# A nanobody against a YcxB-like protein from Dysgonomonas

The target was a YcxB-like C-terminal domain-containing protein from Dysgonomonas, possibly just one domain of it: MGVFLYSLSMLELNYELEEEDLLQLQLYFASKDEMQIKQRRKEKYRMIGLSLLCGLLLFFDEGYRLLSYFFLGSSVLFFIIYPWWSVWFYKRMYRKHISESMRAEFPYNTKLLLGSEFIEIETKKGYRHYDVKEMDTIIETEHHFFIVTSRQVSIIVPKHRMNNAEEVKMRLLRYKENNQVSFVEDMDWKWK

The starting binder was a nanobody (VHH): DVQLVESGGGLVQPGGSLRLSCAASGFTFFLFSMGWFRQAPGKEREFIGAIRRSNGKTFYAVSEKGRFTISRDNSKNTLYLQMNSLRPEDTAVYYCAAIFLFDGLEPLAAYWGQGTLVTVSS

Structure prediction before any mutation:
């Protein structure tokens, strides 16, 4: 009897994805990706460390004391501004690559069907049926749901372009309850 | 400019092994998931497998059945495809691609290589 109750309706979603939606997906996973975080930290410390080392070596020679202060001051200044610069730099880099390679693909029309124990998706590239067991993780941010399949391909659902986002969330939460699908709420996430 | 240059293709006997390489330049390699595709004569290009940008996790099209192994070396900006137990039906042009994983169906290529020919025949 319980199976019949939650299988009585299907949610059909029709929406268009924009470059910004793909950008947010890329930024979200870049912010959680340990390898990318490690690489960004390595670049940060390399730049600061070199400037600091040069400044310290020059400090012991009175003829170069002013140049030493310049390098030491530069390293402190860069340490302070780096968080803001890195946010801008990496976001711009992702946006550039998306625009260069994917501009003609947008707007990207998507038809998504949320059934009781399956998801069906249709785009201009084709059609695919996913059993809920093939899902890995469902992520909710302020403006999106990201549904990650076991094949590591994501489905982007833009909450801000639909009027039934609450109903969609309830269905996605039911997938978690009935299966081994993770649901991650990250409503405060922002690119930093 | 973005460049993906495949190498390592050639003629190989059935049952043999071959390792393909893909050298990448003109973009930040570690920010992209990378994949391999192939196109046999007279057929559509098909997805072989991919390796994620983040944790090096790989996934493969069901048809490969464990004969192929994908790896990447971010320090050399290079993607690899190890192919074992090759069969005549594996004859195709093999393509390296930088990919996005967003449309729920198949990986979409942002950048393509020029391709390298693999011929499997006695």
């Amino acid at each position: 009897m319980g199976v019949f109750l939650y299988s009585l309706s299907m949610l059909e979603l029709n929406y268009e994805l924009e470059e910004e939606d793909l950008l947010q997906l890329q930024l979200y996973f870049a912010s959680k990706d340990e390898m990318q975080i490690k690489q960004r930290r390595k670049e940060k410390y390399r730049m600061i460390g070199l400037s600091l080392l040069c400044g310290l070596l020059l400090f012991f020679d009175e003829g170069y004391r002013l140049l030493s202060y310049f390098f030491l001051g530069s390293s402190v200044l860069f340490f302070i501004i780096y968080p803001w610069w890195s946010v801008w730099f990496y976001k711009r880099m992702y946006r550039k690559h998306i625009s260069e390679s994917m501009r003609a693909e947008f707007p990207y029309n998507t038809k998504l069907l949320l059934g009781s124990e399956f998801i069906e998706i249709e785009t201009k590239k084709g059609y695919r049926h996913y059993d809920v067991k093939e899902m890995d993780t469902i992520i909710e941010t302020e403006h999106h749901f990201f549904i990650v399949t076991s094949r590591q391909v994501s489905i982007i659902v833009p909450k801000h372009r639909m009027n039934n986002a609450e109903e969609v969330k309830m269905r996605l939460l039911r997938y978690k309850e009935n299966n081994q699908v993770s649901f991650v709420e990250d409503m405060d996430w922002k690119w930093k | 400019d973005v460049q993906l240059v495949e190498s390592g293709g050639g003629l190989v006997q059935p049952g043999g092994s071959l390792r393909l390489s893909c050298a990448a330049s003109g973009f930040t390699f570690f920010l992209f998931s990378m994949g391999w595709f192939r196109q046999a004569p007279g057929k559509e290009r098909e997805f072989i497998g991919a390796i994620r940008r983040s944790n090096g996790k790989t996934f493969y099209a069901v048809s490969e059945k464990g004969r192929f192994t994908i790896s990447r070396d971010n320090s050399k900006n290079t993607l690899y495809l190890q192919m074992n137990s090759l069969r005549p039906e594996d004859t195709a042009v093999y393509y390296c691609a930088a990919i996005f994983l967003f449309d729920g169906l198949e990986p979409l290529a942002a950048y393509w290589g020029q391709g390298t020919l693999v011929t499997v025949s006695s």

The site combined helices and strands. The nanobody's CDR1 lay on the helices around target Gln36, Met93 and His97, and CDR2 reached target Asp33, Arg151 and Gln152. CDR3 set Phe100 and Phe102 into a hydrophobic patch around target Leu22, paired its backbone with the strand at target Ser154, and laid Leu105 across the target's Thr123 to Arg128.

Numbering runs sequentially along each chain and follows no antibody scheme. The structures and binding outcomes here are all predictions, with no experimental measurements behind them. Each mutant was made from, and compared with, the parent sequence, meaning the best design up to that point.

## CDR1 and the hydrophobic patch

The first mutant, F32Y with P107L, was predicted to weaken binding greatly. Binder Phe32 had rested against target His97, while Pro107 had no steady partner. The mutant could not be placed reliably on the target, so there were no new contacts to read. Either the added hydroxyl or a loosening of CDR3 without its proline could have been responsible.

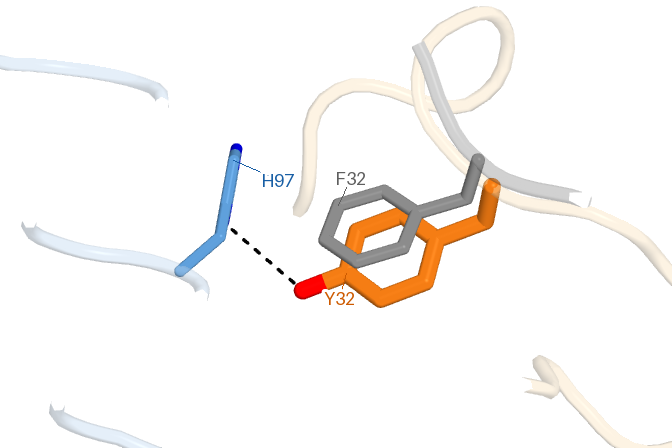
F32Y beside target His97, with the old side chain in gray, the new one in orange and the target in blue. Only one of the repeated predictions is pictured each time, with dashes for its possible hydrogen bonds; the text goes by what most predictions agree on, which may be fewer bonds.

With F102V alone, computed binding went far down. Binder Phe102 had reached target Leu17, Leu22, Met102, Phe106, Tyr108 and Ile156, and the valine mutant gave no dependable complex. In this version of the loop, the shorter side chain probably could not make up for the ring.

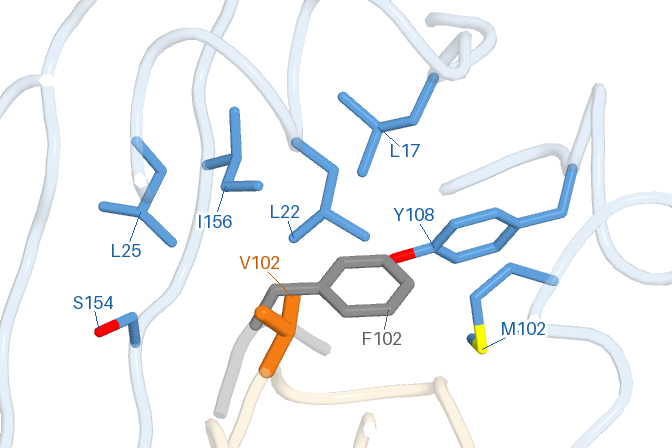
F102V among target Leu17, Leu22, Met102, Tyr108 and Ile156.

Pairing L31V with F102V made the modelled interaction weaker. Binder Val102 retained only target Ile156, and Val31 just grazed target Gln36, where leucine had also covered Met93 and Tyr94. The nanobody shifted: its Thr28 and Phe30 lost their contacts, while Phe32 found target Gln26 and Arg53 found target Met35. The loss was smaller than with F102V alone, suggesting that L31V softened it.

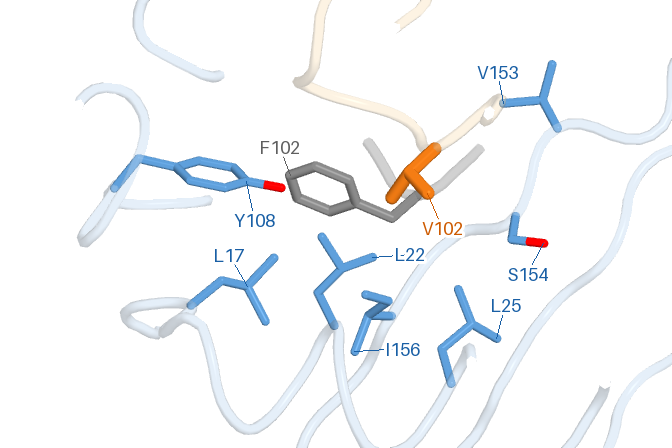
F102V with target Leu22, Leu25, Val153, Ser154 and Ile156.

T28P with F102G was predicted to weaken binding sharply. Binder Thr28 had touched target Met93, and no trustworthy arrangement emerged for the mutant. Removing the whole side chain at 102 would be expected to leave the hydrophobic patch uncovered, though the proline's share could not be separated out.

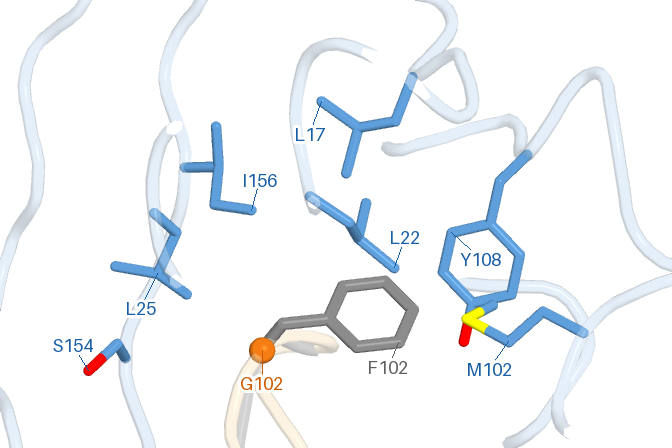
F102G amid target Leu17, Leu22, Met102, Tyr108 and Ile156.

F102M with L108I left computed binding about the same, and the parent sequence was retained. The new methionine still met target Leu22, Phe106 and Tyr108. The isoleucine kept target Met102 and Tyr108 but lost Lys125, as did binder Leu105. A long, flexible hydrophobic side chain apparently could stand in for the ring without reproducing all its contacts.

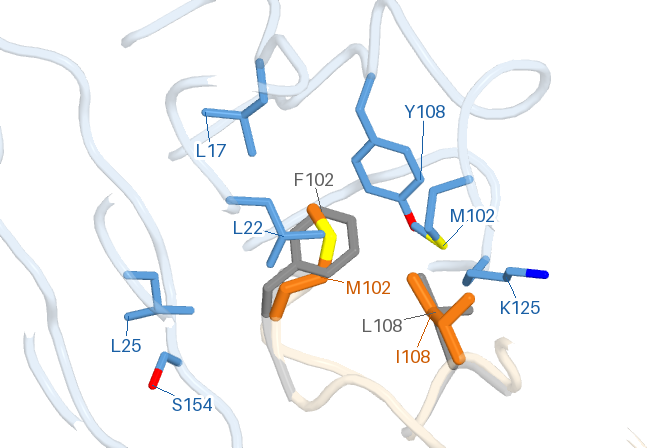
F102M and L108I with target Leu22, Met102, Tyr108 and Lys125.

The modelled interaction got much weaker with F102Y and D103E. Binder Asp103 had leaned on target Tyr108 and hydrogen-bonded to it, and the mutant's placement was too uncertain to interpret. Both changes were conservative on paper, but a hydroxyl may have been awkward among hydrophobic residues, or the longer acid may have fitted poorly.

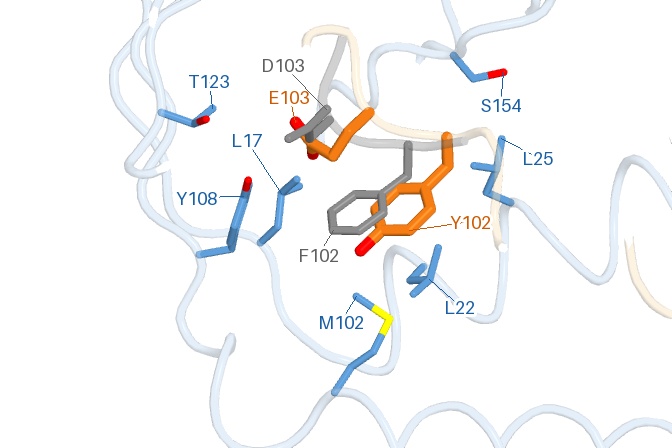
F102Y and D103E near target Leu22, Tyr108, Thr123 and Ser154.

## The strand face and the flank of CDR3

F59Y with L105Q was predicted to weaken binding. Binder Leu105 had spanned target Thr123, Lys125, Gly126, Tyr127 and Arg128, whereas glutamine reached only Arg128. Binder Tyr59 kept target Arg151 but lost Gln152, and the backbone pairing of binder Leu101 with target Ser154 disappeared. A polar amide may have suited this face less well than leucine, although either change could have contributed.

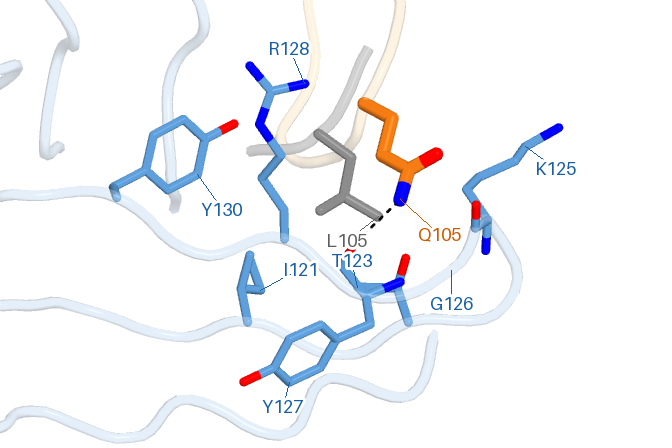
L105Q against target Thr123, Lys125, Gly126, Tyr127 and Arg128.

Computed binding went down with A110Q. Binder Ala110 had only brushed target Ser101, and the mutant had no well-defined position on the target. Glutamine may have been too large there, but the contacts did not explain the result.

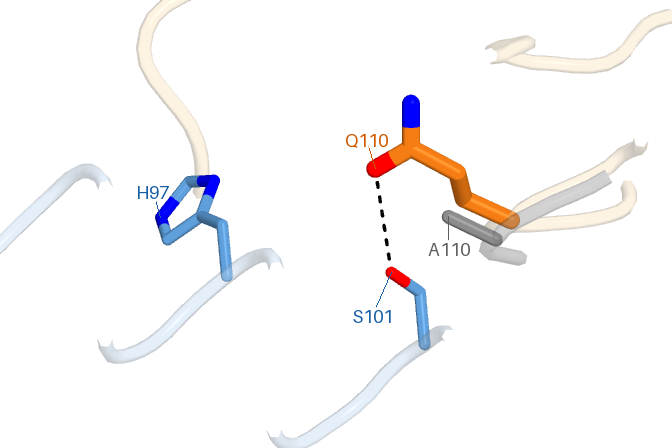
A110Q beside target His97 and Ser101.

L105H made the modelled interaction weaker. Histidine touched target Gly126 and hydrogen-bonded to the backbone of Tyr127, but gave up the rest of leucine's footprint. Binder Gly104 also lost its backbone pairing with target Ser154. This single change suggested that broad nonpolar contact at 105 was worth more than a new hydrogen bond, perhaps because it also held the neighbouring backbone in place.

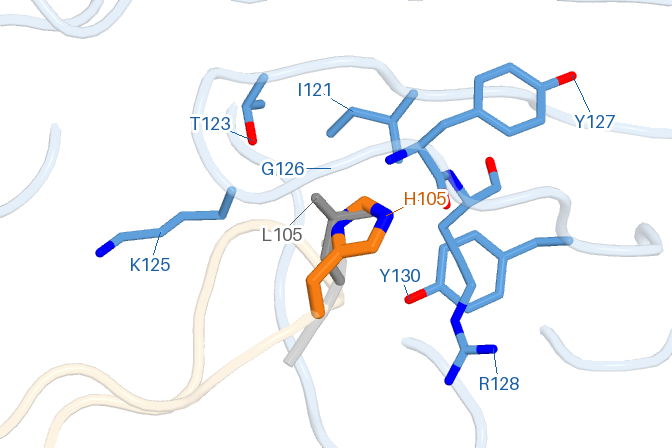
L105H against target Thr123, Gly126, Tyr127 and Arg128.

## The helical side and the CDR2 rim

F100M was predicted to weaken binding severely. Binder Phe100 had sat among target Leu22, Gln26, Ile98 and Met102, and with methionine no reliable complex was obtained. The exchange tolerated at 102 therefore did not transfer to 100, where the flat, rigid shape of the ring seemed to matter.

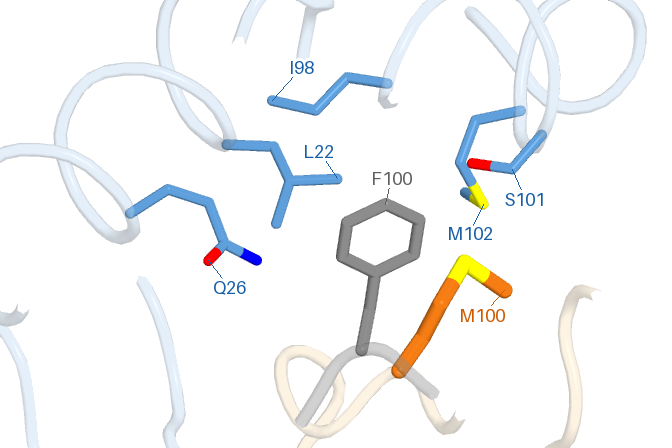
F100M among target Leu22, Gln26, Ile98, Ser101 and Met102.

With F100Q and L108Y, computed binding fell steeply. The mutant's contacts could not be assigned. It put a polar group in place of the Phe100 ring and added bulk where binder Leu108 had fitted against target Met102, Tyr108 and Lys125. Given F100M, losing the ring may have been enough, so the tyrosine could not be judged.

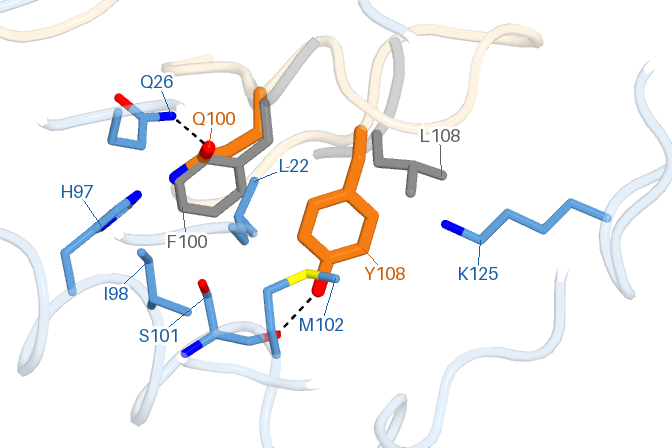
F100Q and L108Y with target Leu22, Gln26, Ile98, Met102 and Lys125.

S54Y with F59Q made the modelled interaction far weaker. Binder Ser54 had lain against target Asp33, bonding to it through its own backbone, and Phe59 had covered target Arg151 and Gln152. No convincing placement remained. Crowding at 54 and loss of the aromatic surface at 59 were both plausible causes.

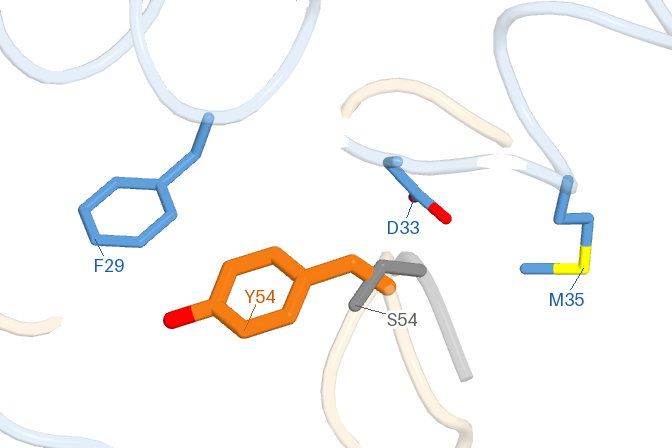
S54Y near target Phe29, Asp33 and Met35.

## The CDR3 backbone and target Ser154

F102V with D103G was predicted to strengthen binding, and this mutant became the parent sequence. Binder Val102 contacted target Leu22, Leu25 and Ile156. Gly103 gave up the aspartate's contacts with target Tyr108 and made a backbone-to-backbone hydrogen bond with target Ser154, while binder Pro107 came against target Val153.

Because F102V alone had been so unfavourable, the rescue could be assigned to D103G, although glycine was never tried beside Phe102. Glycine allows backbone angles that other residues resist, and it probably let the loop settle along the strand and seat the smaller valine.

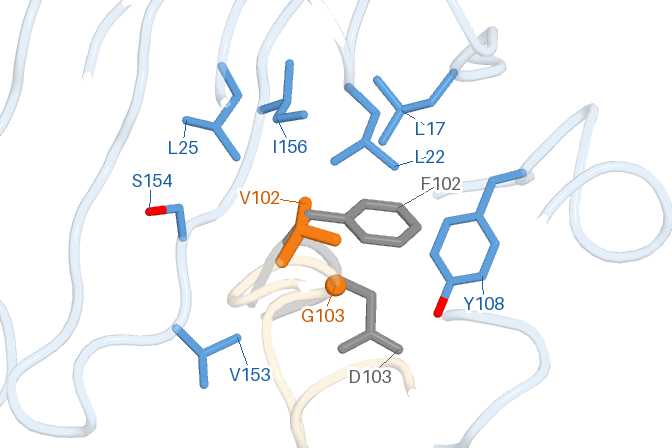
F102V and D103G with target Leu22, Leu25, Tyr108, Val153, Ser154 and Ile156.

## Around target Gln36, Tyr130 and Asp33

Computed binding went up with L31V and R53S, and both were carried forward. In the parent sequence, binder Leu31 had contacted target Tyr90, Met93 and Tyr94. Valine kept these and added Gln36, though its backbone no longer bonded to Tyr94. Binder Arg53 had hydrogen-bonded to target Gln26 and Tyr94, whereas serine only skimmed Gln36.

Elsewhere, binder Leu101 gained contact with target Val153, and Phe30 lost a backbone hydrogen bond to target Gln36. With hydrogen bonds lost, the contacts did not readily explain the gain. Smaller side chains may have eased the fit, but neither change could be credited alone.

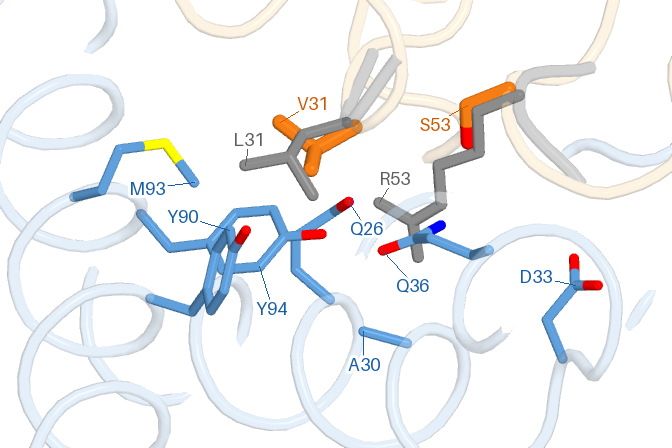
L31V and R53S with target Gln26, Gln36, Tyr90, Met93 and Tyr94.

F59H with G104V was predicted to weaken binding greatly and was not kept. Locally, little looked amiss: binder His59 held target Arg151 and Gln152 and added a hydrogen bond to the Arg151 backbone. Binder Val104 kept its backbone bond to target Tyr130 and gained contact with Ile121, Thr123, Tyr127 and Arg128.

However, position 104 lost its backbone pairing with target Ser154, and binder Lys57, Leu101 and Leu105 lost target Gln152, Val153 and Tyr127, respectively. The valine may have levered CDR3 off the strand, though a cost from the histidine could not be excluded.

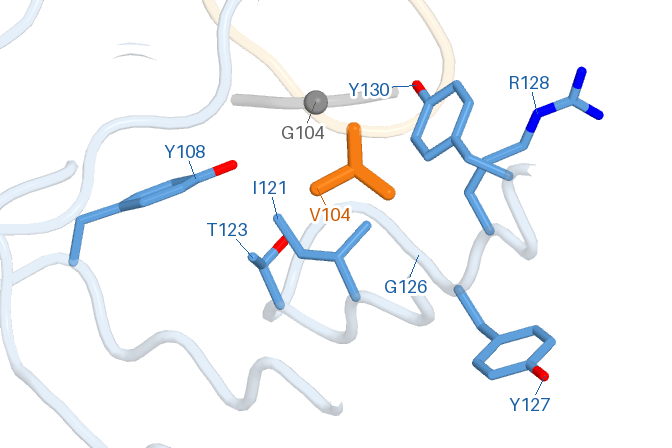
G104V among target Ile121, Thr123, Tyr127, Arg128 and Tyr130.

With S54G the modelled interaction got stronger, and the change was kept. Binder Ser54 had rested on target Asp33 and hydrogen-bonded to it, while glycine made only glancing contact with target Asp33, Met35 and Gln36. No new bond accounted for the gain. Extra room or backbone freedom in the CDR2 turn was a reasonable inference, consistent with the poor showing of the mutant carrying Tyr54.

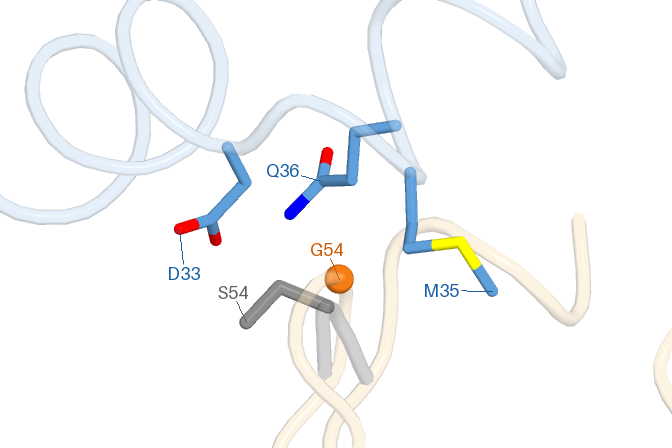
S54G beside target Asp33, Met35 and Gln36.

## The whole interface

The best design carried L31V, R53S, S54G, F102V and D103G: DVQLVESGGGLVQPGGSLRLSCAASGFTFFVFSMGWFRQAPGKEREFIGAIRSGNGKTFYAVSEKGRFTISRDNSKNTLYLQMNSLRPEDTAVYYCAAIFLVGGLEPLAAYWGQGTLVTVSS

It was predicted to bind far more strongly than the starting nanobody, and its interface was modelled with confidence. Binder Leu101, Gly103 and Gly104 all paired with the backbone of target Ser154. Binder Ser53 now hydrogen-bonded to target Gln36, and Phe30 lay against target Gln36, Gln39, Arg40 and Tyr90. As at the start, binder Tyr111 hydrogen-bonded to target His97 and Glu100.

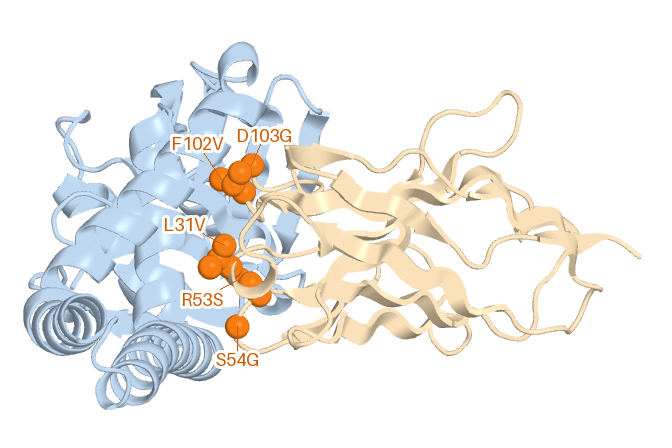
The final complex, with the target in pale blue, the binder in pale orange and the side chains that differ from the start as orange spheres.

## What this target wants from a binder

The predictions favoured a CDR3 whose backbone lay along the strand at target Ser154, with glycines at binder positions 103 and 104. Around them they favoured hydrophobic side chains: phenylalanine at 100 against the helices, leucine at 105 across the strand face, and leucine or isoleucine at 108. Position 102 depended on its neighbour, taking phenylalanine or methionine beside Asp103 and valine beside Gly103.

Near target Asp33 and Gln36, they favoured smaller binder residues, with Val31 and Ser53 as a pair and glycine at 54. Phe32 and Phe59 remained, although their replacements were tried only alongside other changes.

The predictions argued against losing the ring at 100, putting polar residues at 105, placing glutamine at 110, or cutting 102 down to valine or glycine while Asp103 remained. Paired changes also cast doubt on bulk at 54 and 104. Every retained change made a side chain smaller, which suggested that a close backbone fit counted for more here than additional side-chain contacts.